# Fitting an antibody to CutA1

The surface this antibody Fv covers on CutA1, a divalent ion tolerance protein from Actinomycetes, is made of helices and neighboring loops. The helices present glutamates, an arginine and histidines, while the loops add prolines and exposed backbone.

Target sequence: MGGQPDVCEIAITAPSVQWMDDFVRELIAEKLVAAVHLFEPVRSIYRWNGVVREEVEIRAAFHTRASLAPHVLERLHATHPFQVPGMVVLPIEGGNPDYLAWIYSETQGSD

Starting antibody: VH: QITLKESGPTLVKPTQTLTLTCTVSGFSLTSYSVHWIRQPPGKALEWLGVIYGLGNKKYNAAFMSRLTITKDNSKNQVVLTMNNMDPVDTATYYCARINYDFGSLAYWGQGTLVTVSS VL: DIQMTQSPSSLSASVGDRVTITCKASQDIYIALAWYQQKPGKAPKLLIYDATSRETGVPDRFSGSGYGTDFTFTISSLQPEDIATYFCQQRGTSRPTFGQGTKLEIK

A model of the two together, with the target as the first chain:
Amino acid sequence: MGGQPDVCEIAITAPSVQWMDDFVRELIAEKLVAAVHLFEPVRSIYRWNGVVREEVEIRAAFHTRASLAPHVLERLHATHPFQVPGMVVLPIEGGNPDYLAWIYSETQGSD
Amino acid sequence: QITLKESGPTLVKPTQTLTLTCTVSGFSLTSYSVHWIRQPPGKALEWLGVIYGLGNKKYNAAFMSRLTITKDNSKNQVVLTMNNMDPVDTATYYCARINYDFGSLAYWGQGTLVTVSS
Amino acid sequence: DIQMTQSPSSLSASVGDRVTITCKASQDIYIALAWYQQKPGKAPKLLIYDATSRETGVPDRFSGSGYGTDFTFTISSLQPEDIATYFCQQRGTSRPTFGQGTKLEIK
């Protein structure tokens, strides 16, 4: 069953708690995502322009329909404080059926 | 080529409703948001609101009570409706779209001047 | 809302001069700043995005710098066709706001 699952987890990082809080609340209110898990600040270590950098970032995990991921990306690019925002989409192969159905009920495109 | 073009009346009387249409080409309204911005003569630009590809809307709180943005995806049209116009609403009205890769407003219509006068 | 304070409000310079315009944001917007050129009767034209990146087709004489709250726009050698109003715009929140503009004239 490895294909295009109907639901996904989207992982996003950003440098600002305020930015992330605003982003999260807007996406939930507009039913672009069903739920968000906010993490304690993380150390982000990466190479940029040939230099290893270390930053503190805020990580959030979003649960939504796979079809909404492009719309989340558009919103991310519109306001994200970094030039190359960290966003990855992780397909959900399965889980609690009641939870996965709840993701649909709380997101746009109610089929 | 990505284009946006505003059309509608250039003169409106106080208290009347303004309706402007933005006709787009070169992209799908189901995939991209369209913003409305205005510029009073000699003053800074003011963001009015946005309609997203899925039809969600966000408005500047200062205009929220009298502003509506709608669209018809099949006609490539985005419509701004602003009720209860006042002379202070005299401005050039623009529709615009972001560049998807960096999020700044890169594509602008030519603008339409709307004068509100009795 | 994020207030954008731009200075100077107007500027006169000679062809060949280096011109500098500044914008200050009322809160940290990281790199989320753009610079526009607007000629009379025309729509704004994007010159610089993400504080420092030149849009396609924009001449090398235009540049931007800054991070956080303090941003600078520079024309390294002013040309006659650069007469316009220049303004900044922040995109660090879902409600974009604009600087009031700097009217640039040739002496």

Numbering is sequential along each chain, and residues without a heavy-chain or light-chain label belong to the target. Initially, the heavy chain meets the helices around E26, E30, E74 and R75, and the light chain reaches the loops around P15 and P81.

All structures and binding changes here are computed by a model, not measured. Each round mutates the parent, the best design so far, and is compared with it.

## Round 1

What does heavy-chain G103E do?

Prediction: Predicted affinity decreases sharply. This CDR-H3 glycine only grazes H77 and A78, and with glutamate the model finds no reliable binding arrangement. There may be too little room against the helix for a charged side chain.

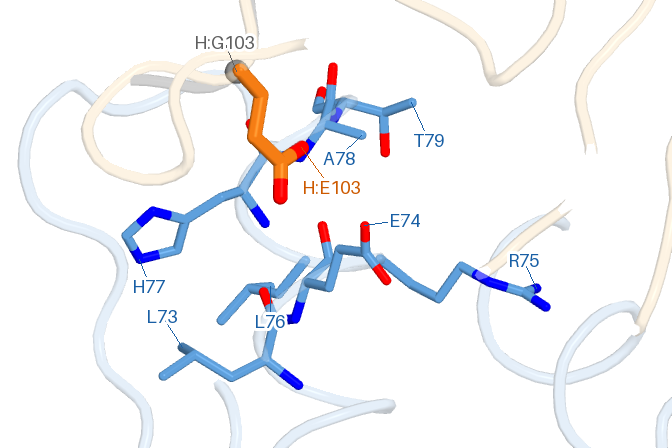
Heavy-chain G103E is overlaid on the parent's pose near H77 and A78, with the old residue gray, the new one orange and target residues blue. Each close-up shows one of several predicted models, with close polar atoms joined by dashes; the description keeps to bonds found in a majority of the models.

## Round 2

How does heavy-chain L105F fare?

Prediction: Predicted affinity increases, and the mutation is carried forward. Neither side chain at this CDR-H3 position makes lasting contact with the target. Elsewhere, light-chain D50 now rests against Q83 and light-chain R91 against A78, so the larger ring may act indirectly by adjusting the binding loops.

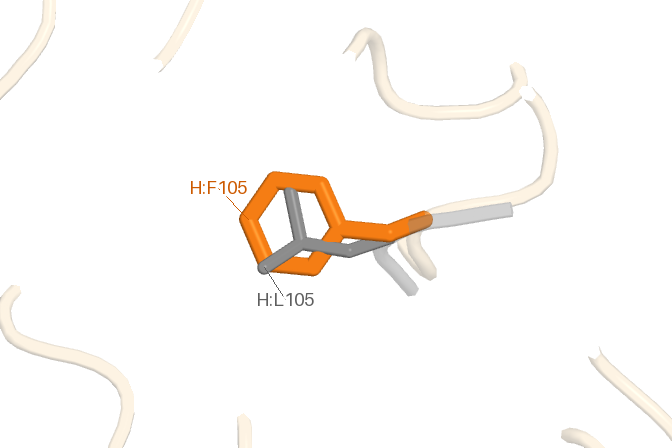
Heavy-chain L105F is shown with no target residue close enough to draw.

## Round 3

What follows from heavy-chain Y32N?

Prediction: The mutation is predicted to destabilize the complex greatly. The CDR-H1 tyrosine merely brushes E74, yet the variant cannot be placed with confidence. That contact does not explain the loss; perhaps the ring supports the loop's shape.

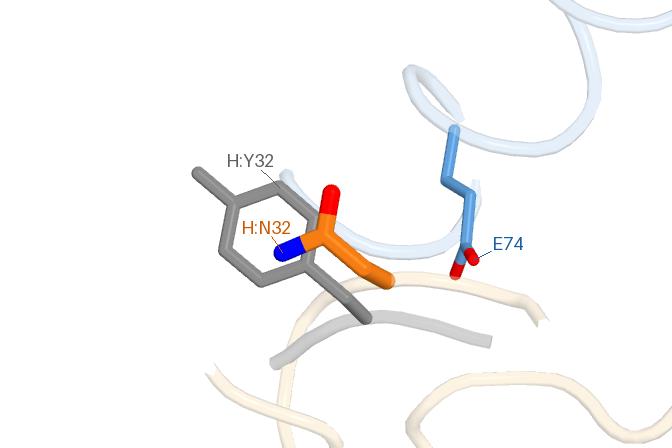
Heavy-chain Y32N appears beside E74.

## Round 4

What if heavy-chain Y32E is paired with light-chain Y30S?

Prediction: Predicted affinity falls steeply. In the parent, heavy-chain Y32 skims E74 and light-chain Y30 lies against P15, S16 and P81; the variant has no dependable pose. Losing either ring, or putting an acid near E74, could be responsible, but the effects cannot be separated.

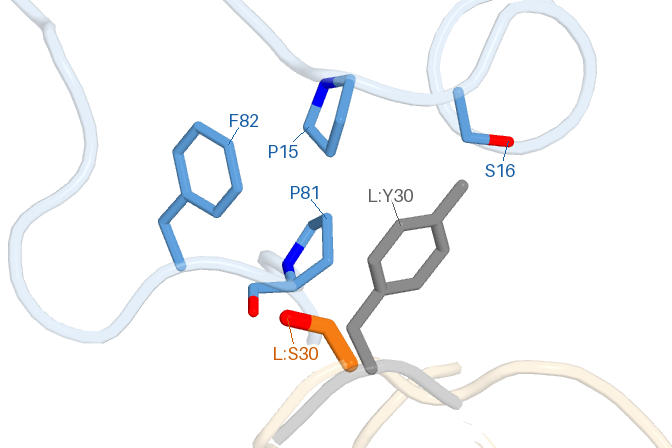
Light-chain Y30S is overlaid on the parent's pose by P15, S16, P81 and F82.

## Round 5

How does the complex respond to heavy-chain Y52D?

Prediction: Strong destabilization is predicted. This CDR-H2 tyrosine leans on R75, and aspartate leaves the binding arrangement uncertain. Although an acid could in principle pair with arginine, the broad aromatic surface is probably what matters here.

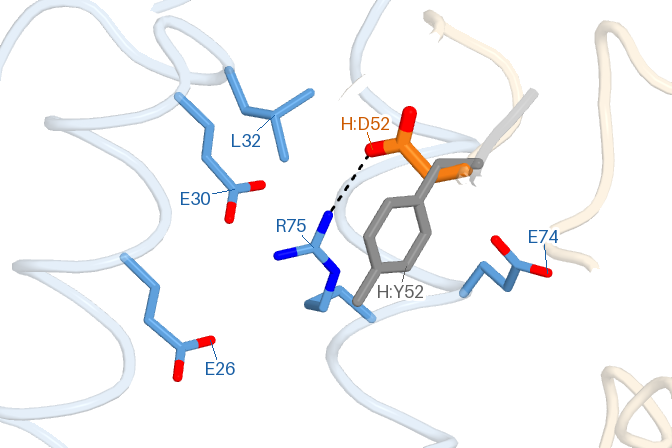
Heavy-chain Y52D is shown among E26, E30, E74 and R75.

## Round 6

What is the effect of heavy-chain N56Y?

Prediction: There is a large decrease in predicted affinity. The CDR-H2 asparagine hydrogen-bonds to Q108 and the backbone of E30, whereas the tyrosine variant finds no convincing fit. A long, rigid ring probably cannot reproduce the short amide's bonding geometry.

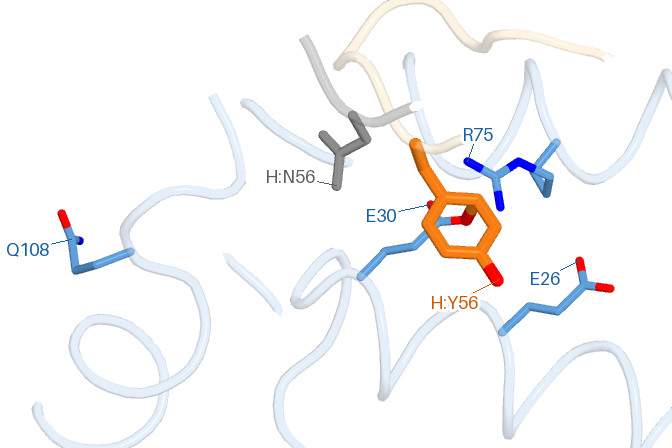
Heavy-chain N56Y appears with E26, E30, R75 and Q108.

## Round 7

What happens with light-chain S94D?

Prediction: Modelled affinity drops substantially. The CDR-L3 serine sits at the edge of contact with E26 and T79, and no reliable pose emerges with aspartate. Repulsion from E26 is a plausible cause.

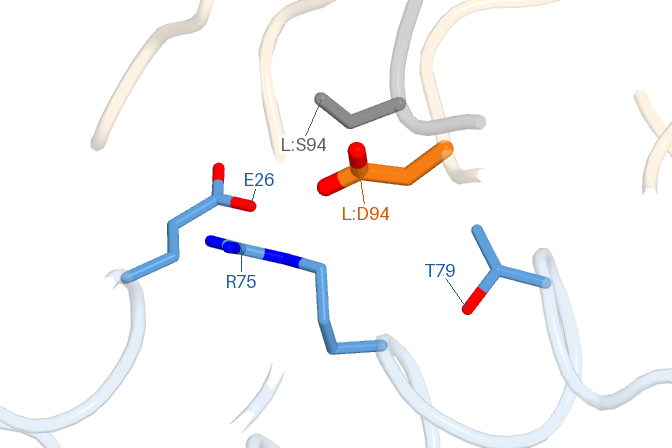
Light-chain S94D is shown near E26, R75 and T79.

## Round 8

How do heavy-chain S33V and heavy-chain L54F fare together?

Prediction: The pair is predicted to destabilize the complex severely. Heavy-chain S33 hydrogen-bonds to E74 through both backbone and side chain, and heavy-chain L54 nestles against H71 and Q108. The variant's placement is uncertain. Valine removes a hydroxyl and phenylalanine adds bulk, so either could be at fault.

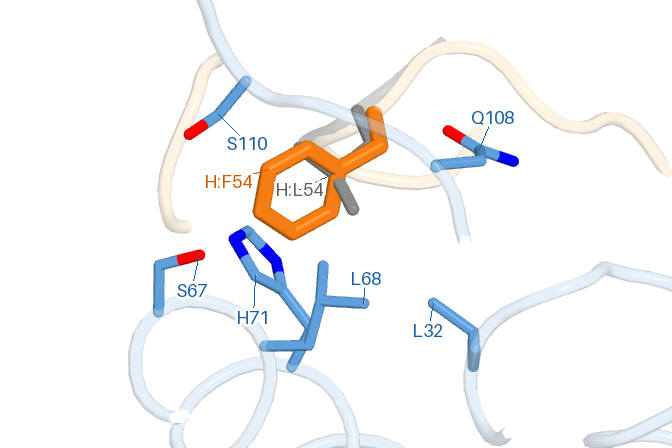
Heavy-chain L54F is overlaid on the parent's pose near L68, H71 and Q108.

## Round 9

What does heavy-chain L54Q do?

Prediction: Predicted affinity decreases greatly. The CDR-H2 leucine's packing with H71 and Q108 gives way to a complex the model cannot settle on. This spot seems to suit a nonpolar side chain of leucine's shape, which polar glutamine does not supply.

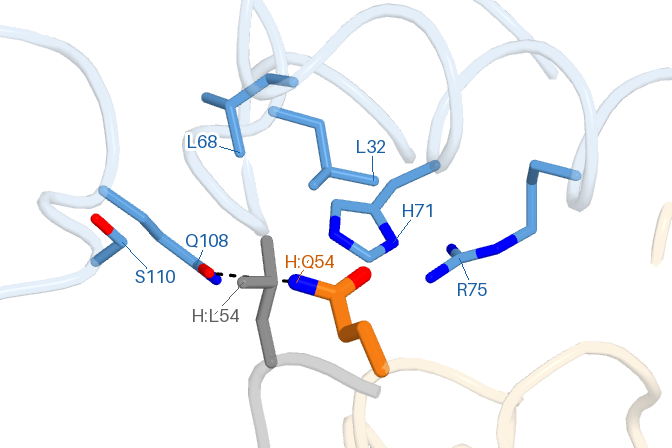
Heavy-chain L54Q appears among L32, L68, H71 and Q108.

## Round 10

What comes of light-chain T93H?

Prediction: The complex is predicted to be far less stable. The CDR-L3 threonine makes only glancing contact with T79, and histidine yields no trustworthy pose. The contacts offer little explanation, though the ring may crowd the interface.

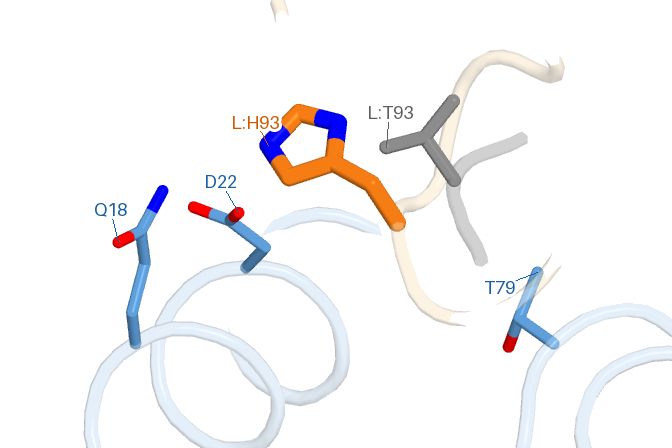
Light-chain T93H is shown with Q18, D22 and T79.

## Round 11

How does light-chain G92F fare?

Prediction: Predicted affinity increases sharply, and this variant becomes the parent. The CDR-L3 glycine hardly reaches W19 and T79, while phenylalanine presses against W19 and P81. Aromatic rings pair well with tryptophan and proline, which likely outweighs the lost contact between light-chain R91 and A78.

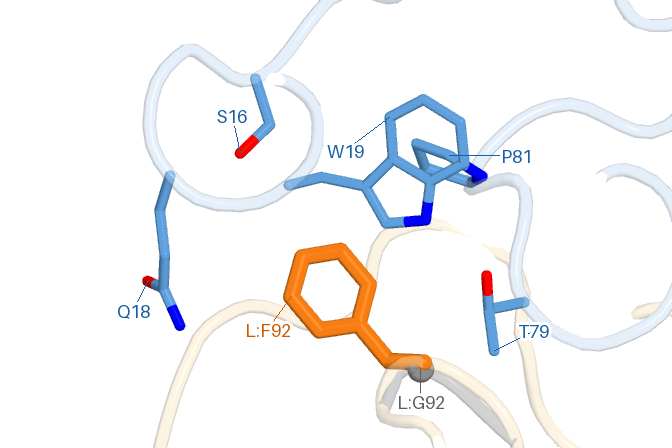
Light-chain G92F appears beside S16, W19, T79 and P81.

## Round 12

What follows from heavy-chain S31E?

Prediction: Predicted affinity is essentially unchanged, so the parent stays. The CDR-H1 serine grazes H71 and E74, and glutamate grazes only E74. The position seems peripheral enough to tolerate a negative charge.

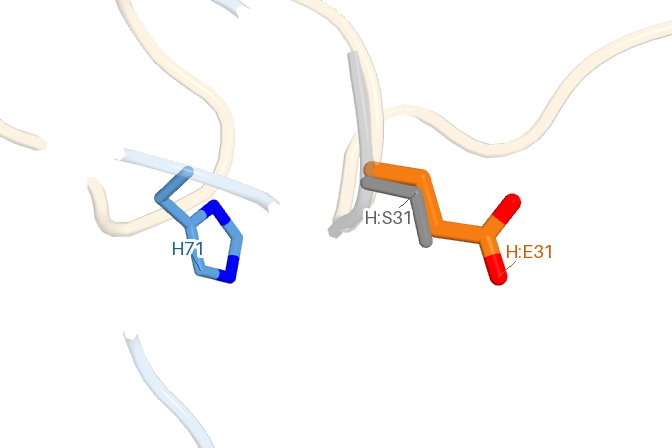
Heavy-chain S31E is shown near H71.

## Round 13

What happens with heavy-chain Y52S?

Prediction: The mutation is predicted to destabilize the complex strongly. The ring that rests on R75 is gone, and the antibody has no clear placement. Since neutral serine fails as aspartate does, loss of the ring is a likelier cause than charge.

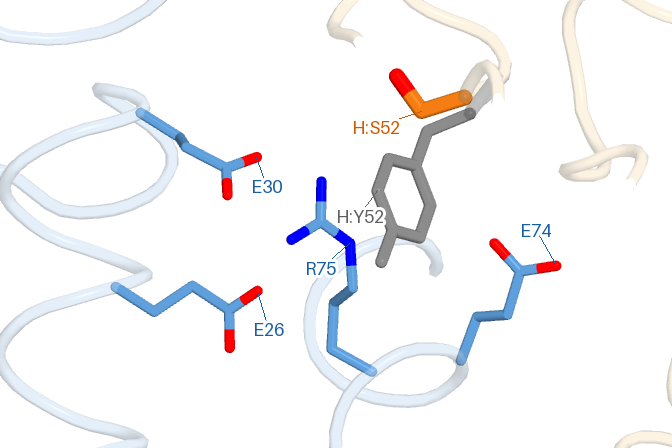
Heavy-chain Y52S is overlaid on the parent's pose by E26, E30, E74 and R75.

## Round 14

What is the effect of light-chain R91K?

Prediction: Computed affinity holds about level, and the mutation is not kept. The CDR-L3 arginine hydrogen-bonds to the backbones of H77 and H80. Lysine keeps the H77 bond and adds packing with A78, while light-chain I31 loses contact with P81. These changes may roughly cancel.

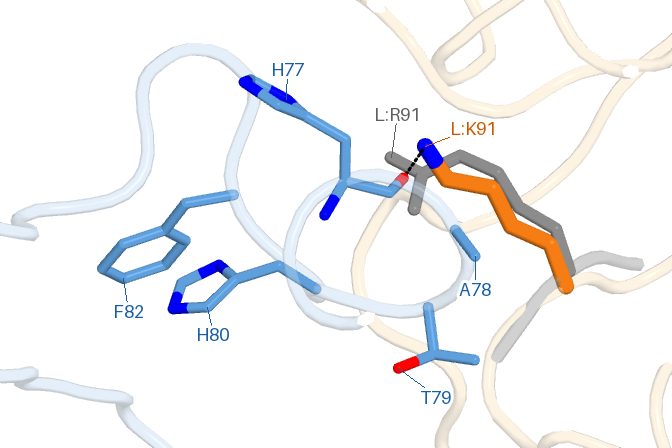
Light-chain R91K appears with H77, A78 and H80.

## Round 15

What if heavy-chain I98R is paired with light-chain I31Q?

Prediction: Together they are predicted to stabilize the complex, and both are kept. In CDR-H3, arginine retains isoleucine's packing with A78 and adds a hydrogen bond to its backbone. In CDR-L1, isoleucine lies against P81, F82 and Q83; glutamine stays against Q83, bonds to its backbone, and forms a backbone-to-backbone hydrogen bond with P81.

Light-chain D50 and light-chain T52 also gain hydrogen bonds to Q83. However, heavy-chain Y100 loses its bond to H77, and heavy-chain K58 approaches the like-charged R75. The new bonds plausibly outweigh these costs, but neither mutation can be credited alone.

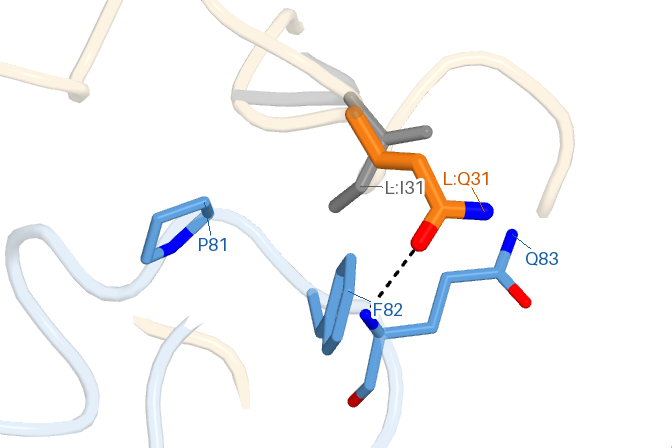
Light-chain I31Q is shown beside P81, F82 and Q83.

## Round 16

What does heavy-chain S33R do?

Prediction: Predicted affinity decreases steeply. The CDR-H1 serine hydrogen-bonds to E74, and arginine gives no credible pose despite its complementary charge. The site probably needs a small hydroxyl-bearing side chain, which would also fit the valine variant in round 8.

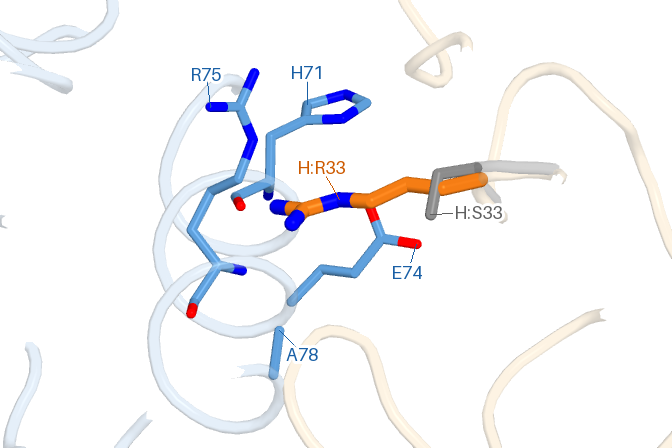
Heavy-chain S33R is overlaid on the parent's pose near H71, E74, R75 and A78.

## What this target wants

The best design comes from round 15 and carries heavy-chain I98R and L105F with light-chain I31Q and G92F. Its predicted affinity is far above the starting antibody's, and its interface is modelled with confidence.

Final antibody: VH: QITLKESGPTLVKPTQTLTLTCTVSGFSLTSYSVHWIRQPPGKALEWLGVIYGLGNKKYNAAFMSRLTITKDNSKNQVVLTMNNMDPVDTATYYCARRNYDFGSFAYWGQGTLVTVSS VL: DIQMTQSPSSLSASVGDRVTITCKASQDIYQALAWYQQKPGKAPKLLIYDATSRETGVPDRFSGSGYGTDFTFTISSLQPEDIATYFCQQRFTSRPTFGQGTKLEIK

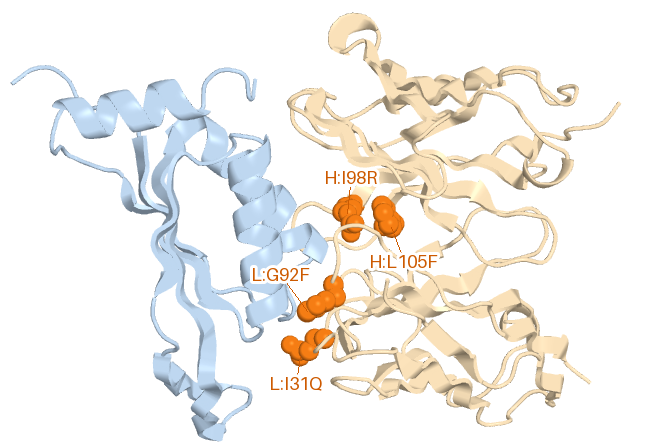
The final complex shows the target in pale blue and the antibody in pale orange, with mutated side chains as orange spheres.

Along the helices, the predictions favor a small hydroxyl at heavy-chain S33 for E74, an aromatic ring at heavy-chain Y52 for R75, an aliphatic side chain at heavy-chain L54 for H71, and a short amide at heavy-chain N56 for E30. Heavy-chain K58 forms salt bridges with E26 and E30, and heavy-chain Y100 covers L73 and E74, though neither is tested by mutation.

Toward the loops, they favor an aromatic ring at light-chain F92 against W19 and P81, and arginine or lysine at light-chain position 91 to bond with target backbone. The hydrogen-bond donors heavy-chain R98 and light-chain Q31 are favored as a pair, and heavy-chain F105 appears to help indirectly.

The predictions argue against removing the ring of heavy-chain Y32 or, less certainly, light-chain Y30. They also disfavor bulky replacements for heavy-chain S33, heavy-chain N56 and light-chain T93, and acids in place of heavy-chain G103 or light-chain S94.